Side-chain replacements in a minibinder against a Mut7-C domain protein

A lone tyrosine, with an aromatic ring and a hydroxyl to offer, sits among the leucines, valines, phenylalanines and lysines of this site. The target is a Mut7-C RNase domain-containing protein from candidate division Zixibacteria, possibly just one domain of it. Nothing here was measured in a laboratory: all structures and binding effects are computational predictions.

Target sequence: MKFICDDNLGKLAKYLRVLGYDTLFKSEIEDSELLRIALSDTRIILSRDSKLKTLKSADKIVLIRFYDPVEQLQQVFRELELKPQKNKSFTRCLDCNTELVEISKERCKQRIPPYVFKTQERFLHCGSCDKIFWAGTHVERLFEKLKRFIPD

Starting binder, 70 residues: MDELDDLIMAGFGLMSEGMSKEEVEEILRAEFEEWLSENEDELDEEQLEEARREFRSALRFILFILKMFK

Backbone model:
Amino acid sequence: MKFICDDNLGKLAKYLRVLGYDTLFKSEIEDSELLRIALSDTRIILSRDSKLKTLKSADKIVLIRFYDPVEQLQQVFRELELKPQKNKSFTRCLDCNTELVEISKERCKQRIPPYVFKTQERFLHCGSCDKIFWAGTHVERLFEKLKRFIPD
Amino acid sequence: MDELDDLIMAGFGLMSEGMSKEEVEEILRAEFEEWLSENEDELDEEQLEEARREFRSALRFILFILKMFK
């Protein structure tokens, strides 16, 4: 299931991408262009603009009724009966919607802090924005940092 | 904002390791407080408040997803 969000829903789009959903975000887009993209690419429109509901494609539109991004996400899941899957999380770039590709630790050595290189084993790369992400296996390291601040 | 995106990535990493909601929240709050301490002399009041607001939003998202993935 794919989505397109209009200009008031940027944070919702980011959260959907974190959960692995292909989600476009278009600021300052005209309604006719929004509909054209959604139809050609088989996307559900997420919008706060109630005027879109008067169009023949109204069943492909979710009218978002909340301002808070978490409540918006809850609405989308409820109305579309979505069940997000853990194994789909962290598969898309938050910024550009590109699918992330696993990259070897050695190939990104020069681009990440030395501490991260030493402590992390799994790295993800966005081919569009060239960012490197690390999916944390460093829980042990963070836990050891917190232990130092616990009283005896 | 890149720091907040890193925090979201850290939160999901902690979830994949099977940490509880309470443990994830505690760790993320500690990381954010450390970040604030390192940057509070370089940021004005408005920037600090915006950073707190963004952290609260990111934390709420992470905790919501943790509840869904139980």

The starting binder has no reliably predicted position on the target. Each round makes replacements in the best design so far and is compared with it.

Round 1. F12M/E31K underperforms the start in silico. It puts a flexible side chain in place of a ring in the binder's first helix and reverses a charge in the second. Neither design can be placed reliably, so no contacts explain the result.

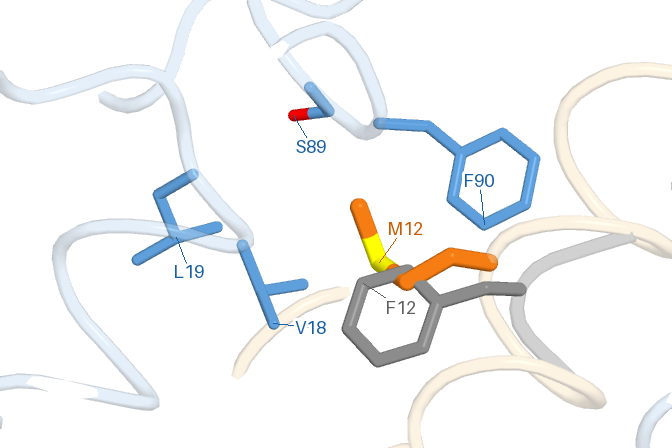
F12M near target V18, L19, S89 and F90, with the old binder laid onto the new pose, the old side chain gray, the new one orange and target residues blue. Throughout, dashed lines are the polar contacts of just the one model drawn; the description keeps to bonds found in a majority of the models.

Round 2. F12A outperforms the start in silico and is carried forward. The binder now has a credible placement, with A12 resting against target F90. Alanine favors helices and takes little room, so a likely reading is that the original ring kept the first helix from settling against the target.

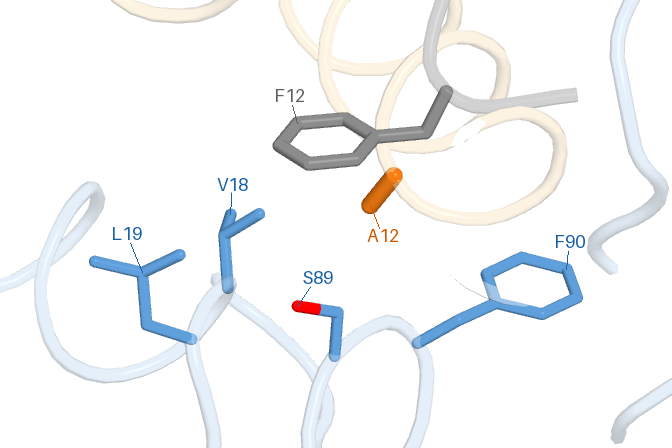
F12A with target V18, L19, S89 and F90.

Round 3. With S16F, the design underperforms in silico. Binder S16 only grazes target K86, S89, F90 and R122, and the variant has no dependable placement. A large ring may be hard to accommodate beside this mostly polar group of residues.

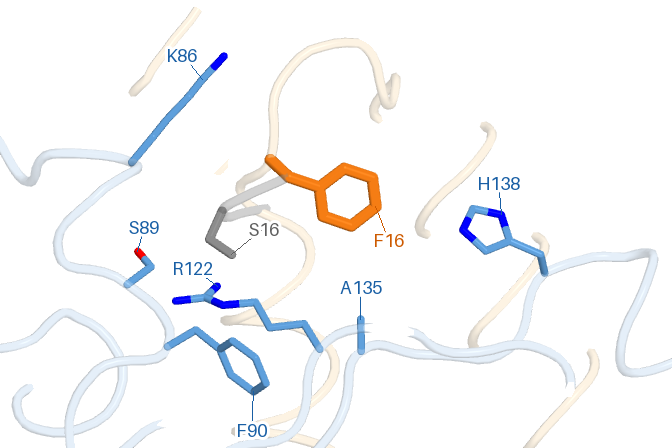
S16F, laid onto the earlier design's pose, with target K86, S89, F90, R122, A135 and H138.

Round 4. M15D/R60Y underperforms in silico. Binder M15 lightly brushes target K86 and S89, while R60, in the third helix, forms a salt bridge with target D68 and leans on V70. Tyrosine cannot supply that positive charge. This may be why the placement becomes uncertain, though the new aspartate could also contribute.

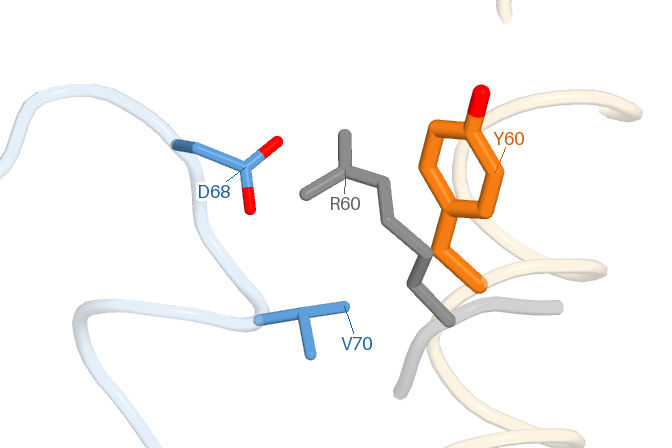
R60Y with target D68 and V70.

Round 5. M9Q, tried alone, underperforms in silico. Binder M9 lies against target F90, L94 and F133, and without it the complex is no longer modelled reliably. Glutamine is about as long as methionine but ends in a polar amide, which suggests that this patch needs hydrophobic character as well as reach.

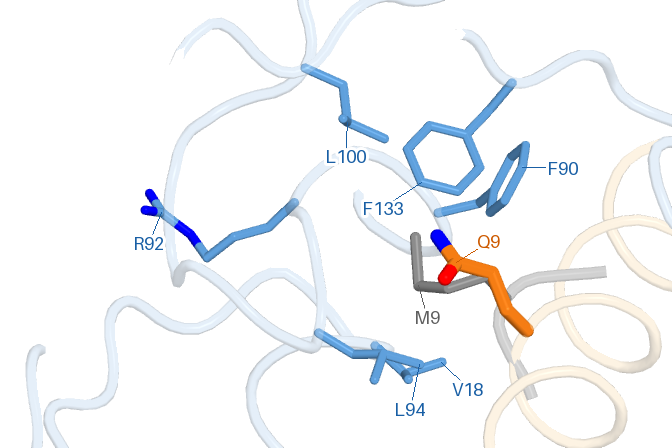
M9Q with target V18, F90, R92, L94, L100 and F133.

Round 6. The F61I variant underperforms in silico. The ring of binder F61 nestles among target Y15, V18, L19 and L73, whereas the variant finds no clear position. Isoleucine is hydrophobic too, but shorter and branched near the backbone, so shape and size probably matter here.

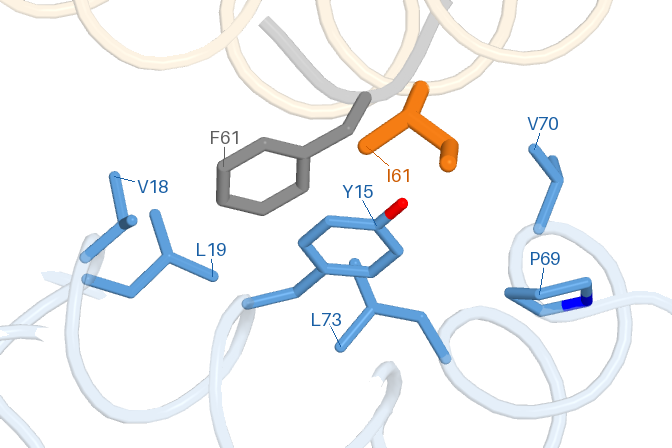
F61I with target Y15, V18, L19, P69, V70 and L73.

Round 7. I27Y/E34Q, both in the second helix, underperforms in silico. Binder I27 sits against the target loop of G136, T137 and H138, and E34 touches target K145. The placement becomes unreliable, perhaps because tyrosine crowds the loop or because a negative charge near the lysine is gone.

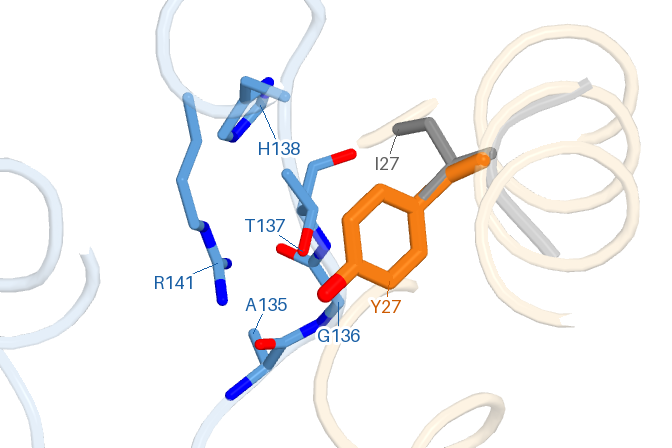
I27Y, laid onto the earlier design's pose, with target A135, G136, T137, H138 and R141.

Round 8. Together, M19I/E38R/F69L underperform in silico. Beforehand, binder loop residue M19 touches target H138, E38 makes no lasting contact, and F69 covers target P84, Q85 and K86. Leucine offers that stretch less surface than a ring does, but the variant lacks a trustworthy placement and the cause cannot be singled out.

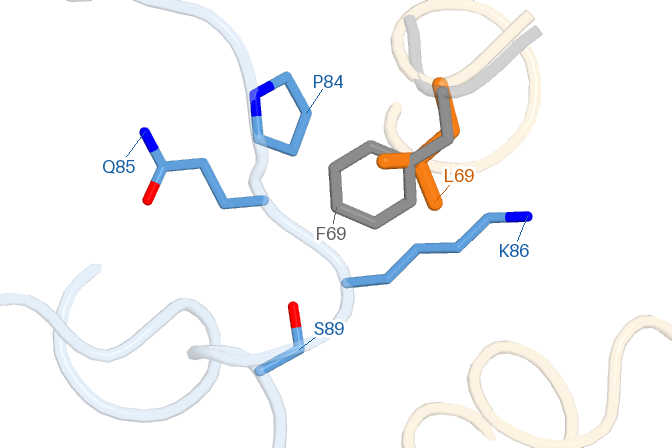
F69L with target P84, Q85, K86 and S89.

Round 9. A10N/R60Q/F69Q underperforms in silico. The backbone of binder A10 hydrogen-bonds to that of target G136, a close approach that asparagine might disturb. The glutamines remove the charge facing target D68 and the ring beside P84. Any of these could account for the uncertain placement that follows.

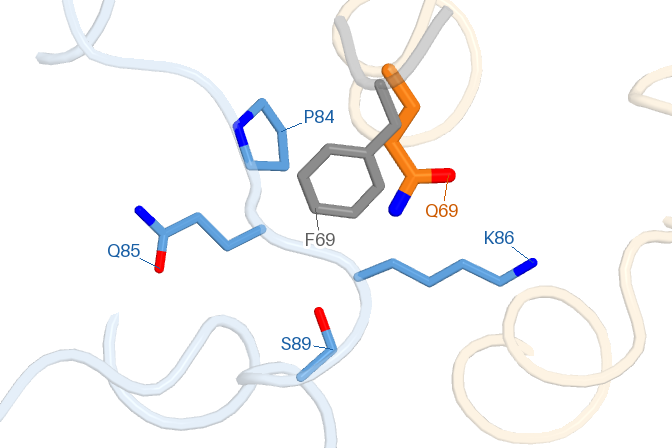
F69Q with target P84, Q85, K86 and S89.

Round 10. D5S/A10E/E34Y underperforms by a wide margin in silico. Binder D5 forms a salt bridge with target K14 and touches L94, though it lies near the like-charged D95. Serine cannot keep that bridge, position 10 again grows beside target G136, and the acid near K145 disappears. No dependable complex remains to tell these effects apart.

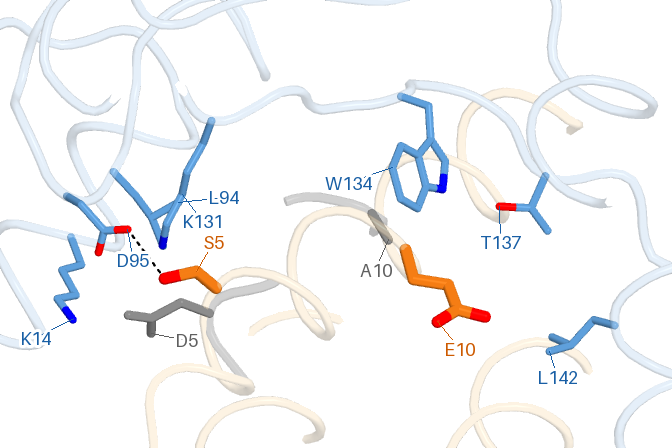
D5S and A10E with target K14, L94, D95, K131, W134, T137 and L142.

Round 11. The pair A12Q/F69M underperforms in silico and cannot be placed with confidence. Glutamine brings bulk and polarity to where binder A12 meets target F90, while methionine replaces the flat ring against target P84, Q85 and K86. Crowding at position 12 would fit round 2, but is not isolated here.

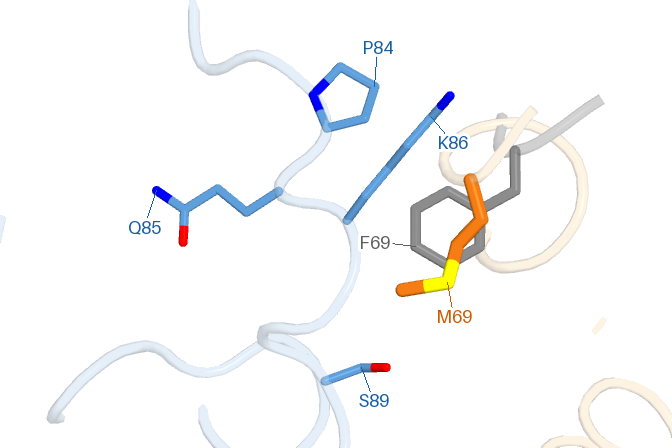
F69M with target P84, Q85, K86 and S89.

Round 12. A12V/F69Q also underperforms in silico, again with an unresolved placement. Valine keeps the side chain facing target F90 hydrophobic, but is wider than alanine and less suited to a helix. The loss of the binder's ring beside target P84 is an equally possible cause.

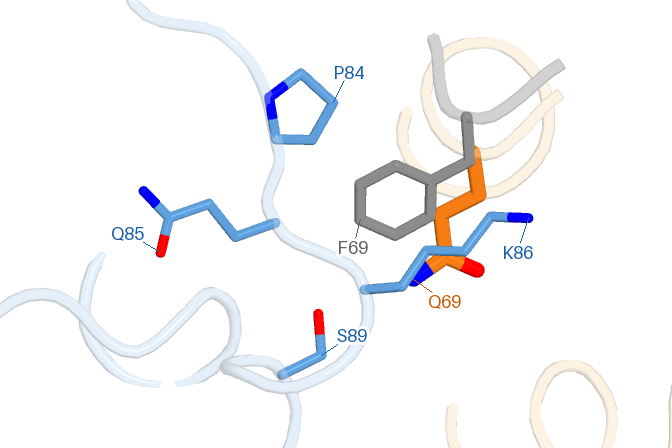
F69Q with target P84, Q85, K86 and S89.

Round 13. I8L/A30G/A58D outperforms the best design so far by a wide margin in silico, and all three replacements are kept. Binder I8 touched only target V18, while L8 reaches Y15 and L94 as well. Where A58 just skimmed target Y15, D58 hydrogen-bonds to it, including through backbone, and forms a salt bridge with K11. Position 30 has no lasting contact either way.

Elsewhere, binder S16 settles against target S89, S57 gains a backbone hydrogen bond with Y15, and I65 reaches P84, while F64 leaves V70. Fuller hydrophobic contact and a well-paired charge are plausible reasons for the gain, though no replacement is tested alone.

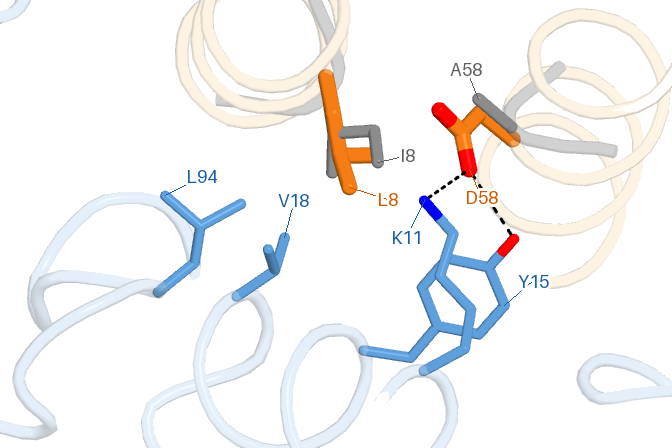
I8L and A58D with target K11, Y15, V18 and L94.

Round 14. M19A underperforms in silico. In the best design so far, this binder loop residue no longer has a persistent target contact, and alanine makes none either. The contacts do not explain the result.

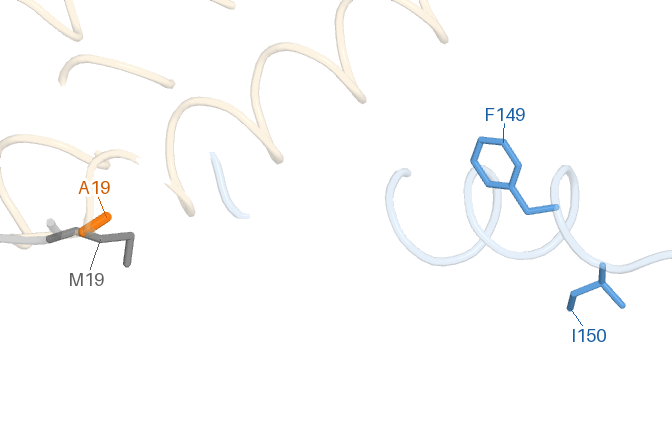
M19A with target F149 and I150.

Round 15. In silico, D5N/E54N/F69M underperforms heavily. Binder N5 touches target F133 in place of K14 and L94, N54 only grazes target K11, and M69 retains K86 but not P84 or Q85. The salt bridges to K14 and K11 from these positions are gone. The binder shifts: L8 trades target Y15 and L94 for F90, M9 leaves L94, and D2 approaches the like-charged target D95. The acids may help hold the helices in register, although the ring at position 69 is lost too.

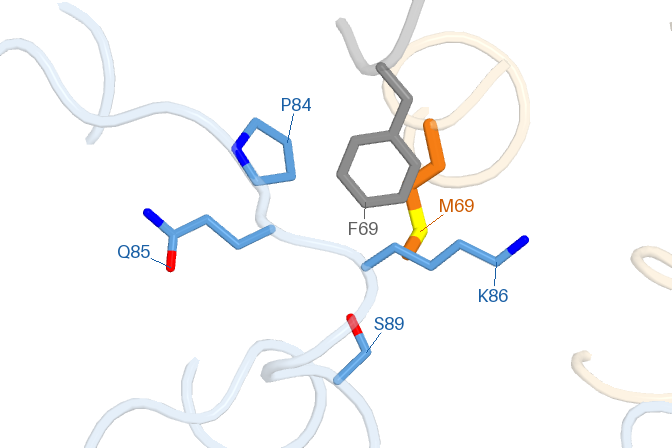
F69M with target P84, Q85, K86 and S89.

Round 16. M9Q/S16F underperforms by a large margin in silico. Binder Q9 keeps target L94 and F133 but loses F90, which F16 now touches instead of S89. Binder I65 comes away from target F77 and P84. New salt bridges, from binder D5 to target K11 and from E34 to K145, and a backbone hydrogen bond between G30 and K145 evidently do not compensate. Each replacement also underperformed alone in the earlier design, so both may contribute.

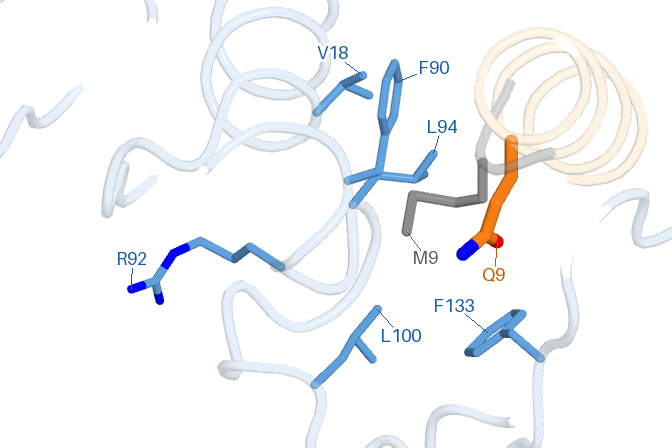
M9Q with target V18, F90, R92, L94, L100 and F133.

Round 17. S57L/F64Y outperforms the best design so far in silico and is carried forward. Binder S57 hydrogen-bonded to target Y15, whereas L57 lies against P69 and K11, whose long side chain offers nonpolar surface. Y64 keeps the old ring's contacts with target L73, Q74 and F77. Binder L14, E26 and I27 gain contacts with target A135, H138 and G136 respectively, and D58 loses its backbone hydrogen bond with Y15 but keeps the other. Hydrophobic contact at position 57 may be worth more than the lost bonds, though the tyrosine could share the credit.

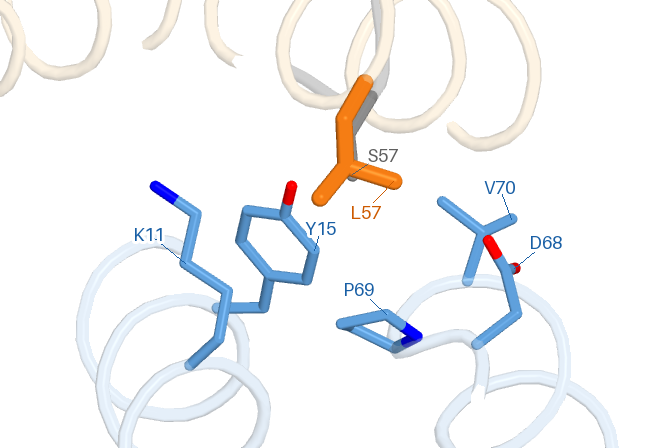
S57L with target K11, Y15, D68, P69 and V70.

Round 18. G13I underperforms sharply in silico. Binder G13 is scarcely in contact with target F90 and A135, while I13 presses against both, and binder I27 gains target L142. However, the first helix loses the close fit of D5 against target K14, the salt bridge from D6 to K131 and the contact of M9 with F133. The added bulk seems to wedge the helix away from its other partners.

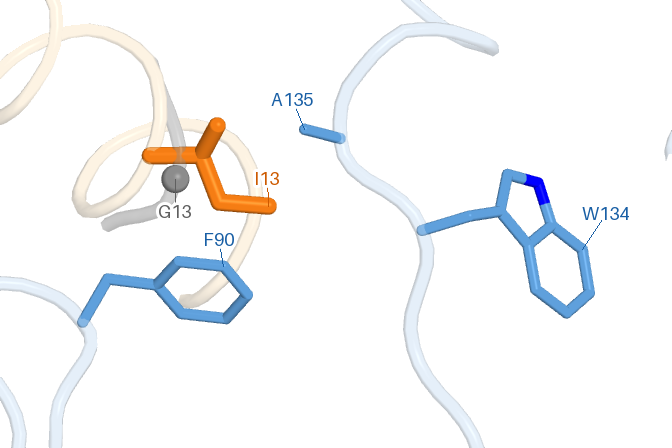
G13I with target F90, W134 and A135.

The best design overall comes from round 17 and carries I8L/F12A/A30G/S57L/A58D/F64Y. It far outperforms the start in silico, and its interface is predicted with confidence.

Final binder: MDELDDLLMAGAGLMSEGMSKEEVEEILRGEFEEWLSENEDELDEEQLEEARREFRLDLRFILYILKMFK

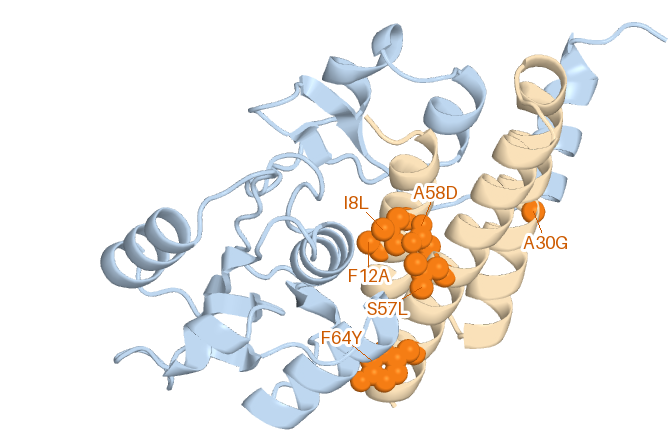
The whole final complex, with the target pale blue, the binder pale orange and side chains that differ from the start as orange spheres.

For this target, the predictions favor a first helix that combines hydrophobic reach with a close fit. Binder L8 covers target Y15, V18 and L94, and M9 covers F90, L94 and F133. Beside them, A12 and G13 stay small near target F90, and A10 makes a backbone hydrogen bond with G136. In the second helix, E26, I27 and E31 meet the target loop from G136 to H138.

On the third helix, the predictions favor phenylalanine at binder position 61, among target Y15, V18, L19 and L73. The best design extends that surface with L57 against target K11 and P69, and with Y64, I65, M68 and F69 along the stretch from L73 to K86. Complementary charges surround these contacts: binder D5 pairs with target K14, D6 with K131, E54 and D58 with K11, and R60 with D68.

The clearest things to avoid, each tried alone, are bulky side chains at binder positions 12, 13 and 16, a polar one at 9, a smaller branched one at 61 and, for reasons unexplained, alanine at 19. The predictions also lean against neutralizing the paired charges, enlarging A10 or replacing F69, though those changes were only tried alongside others.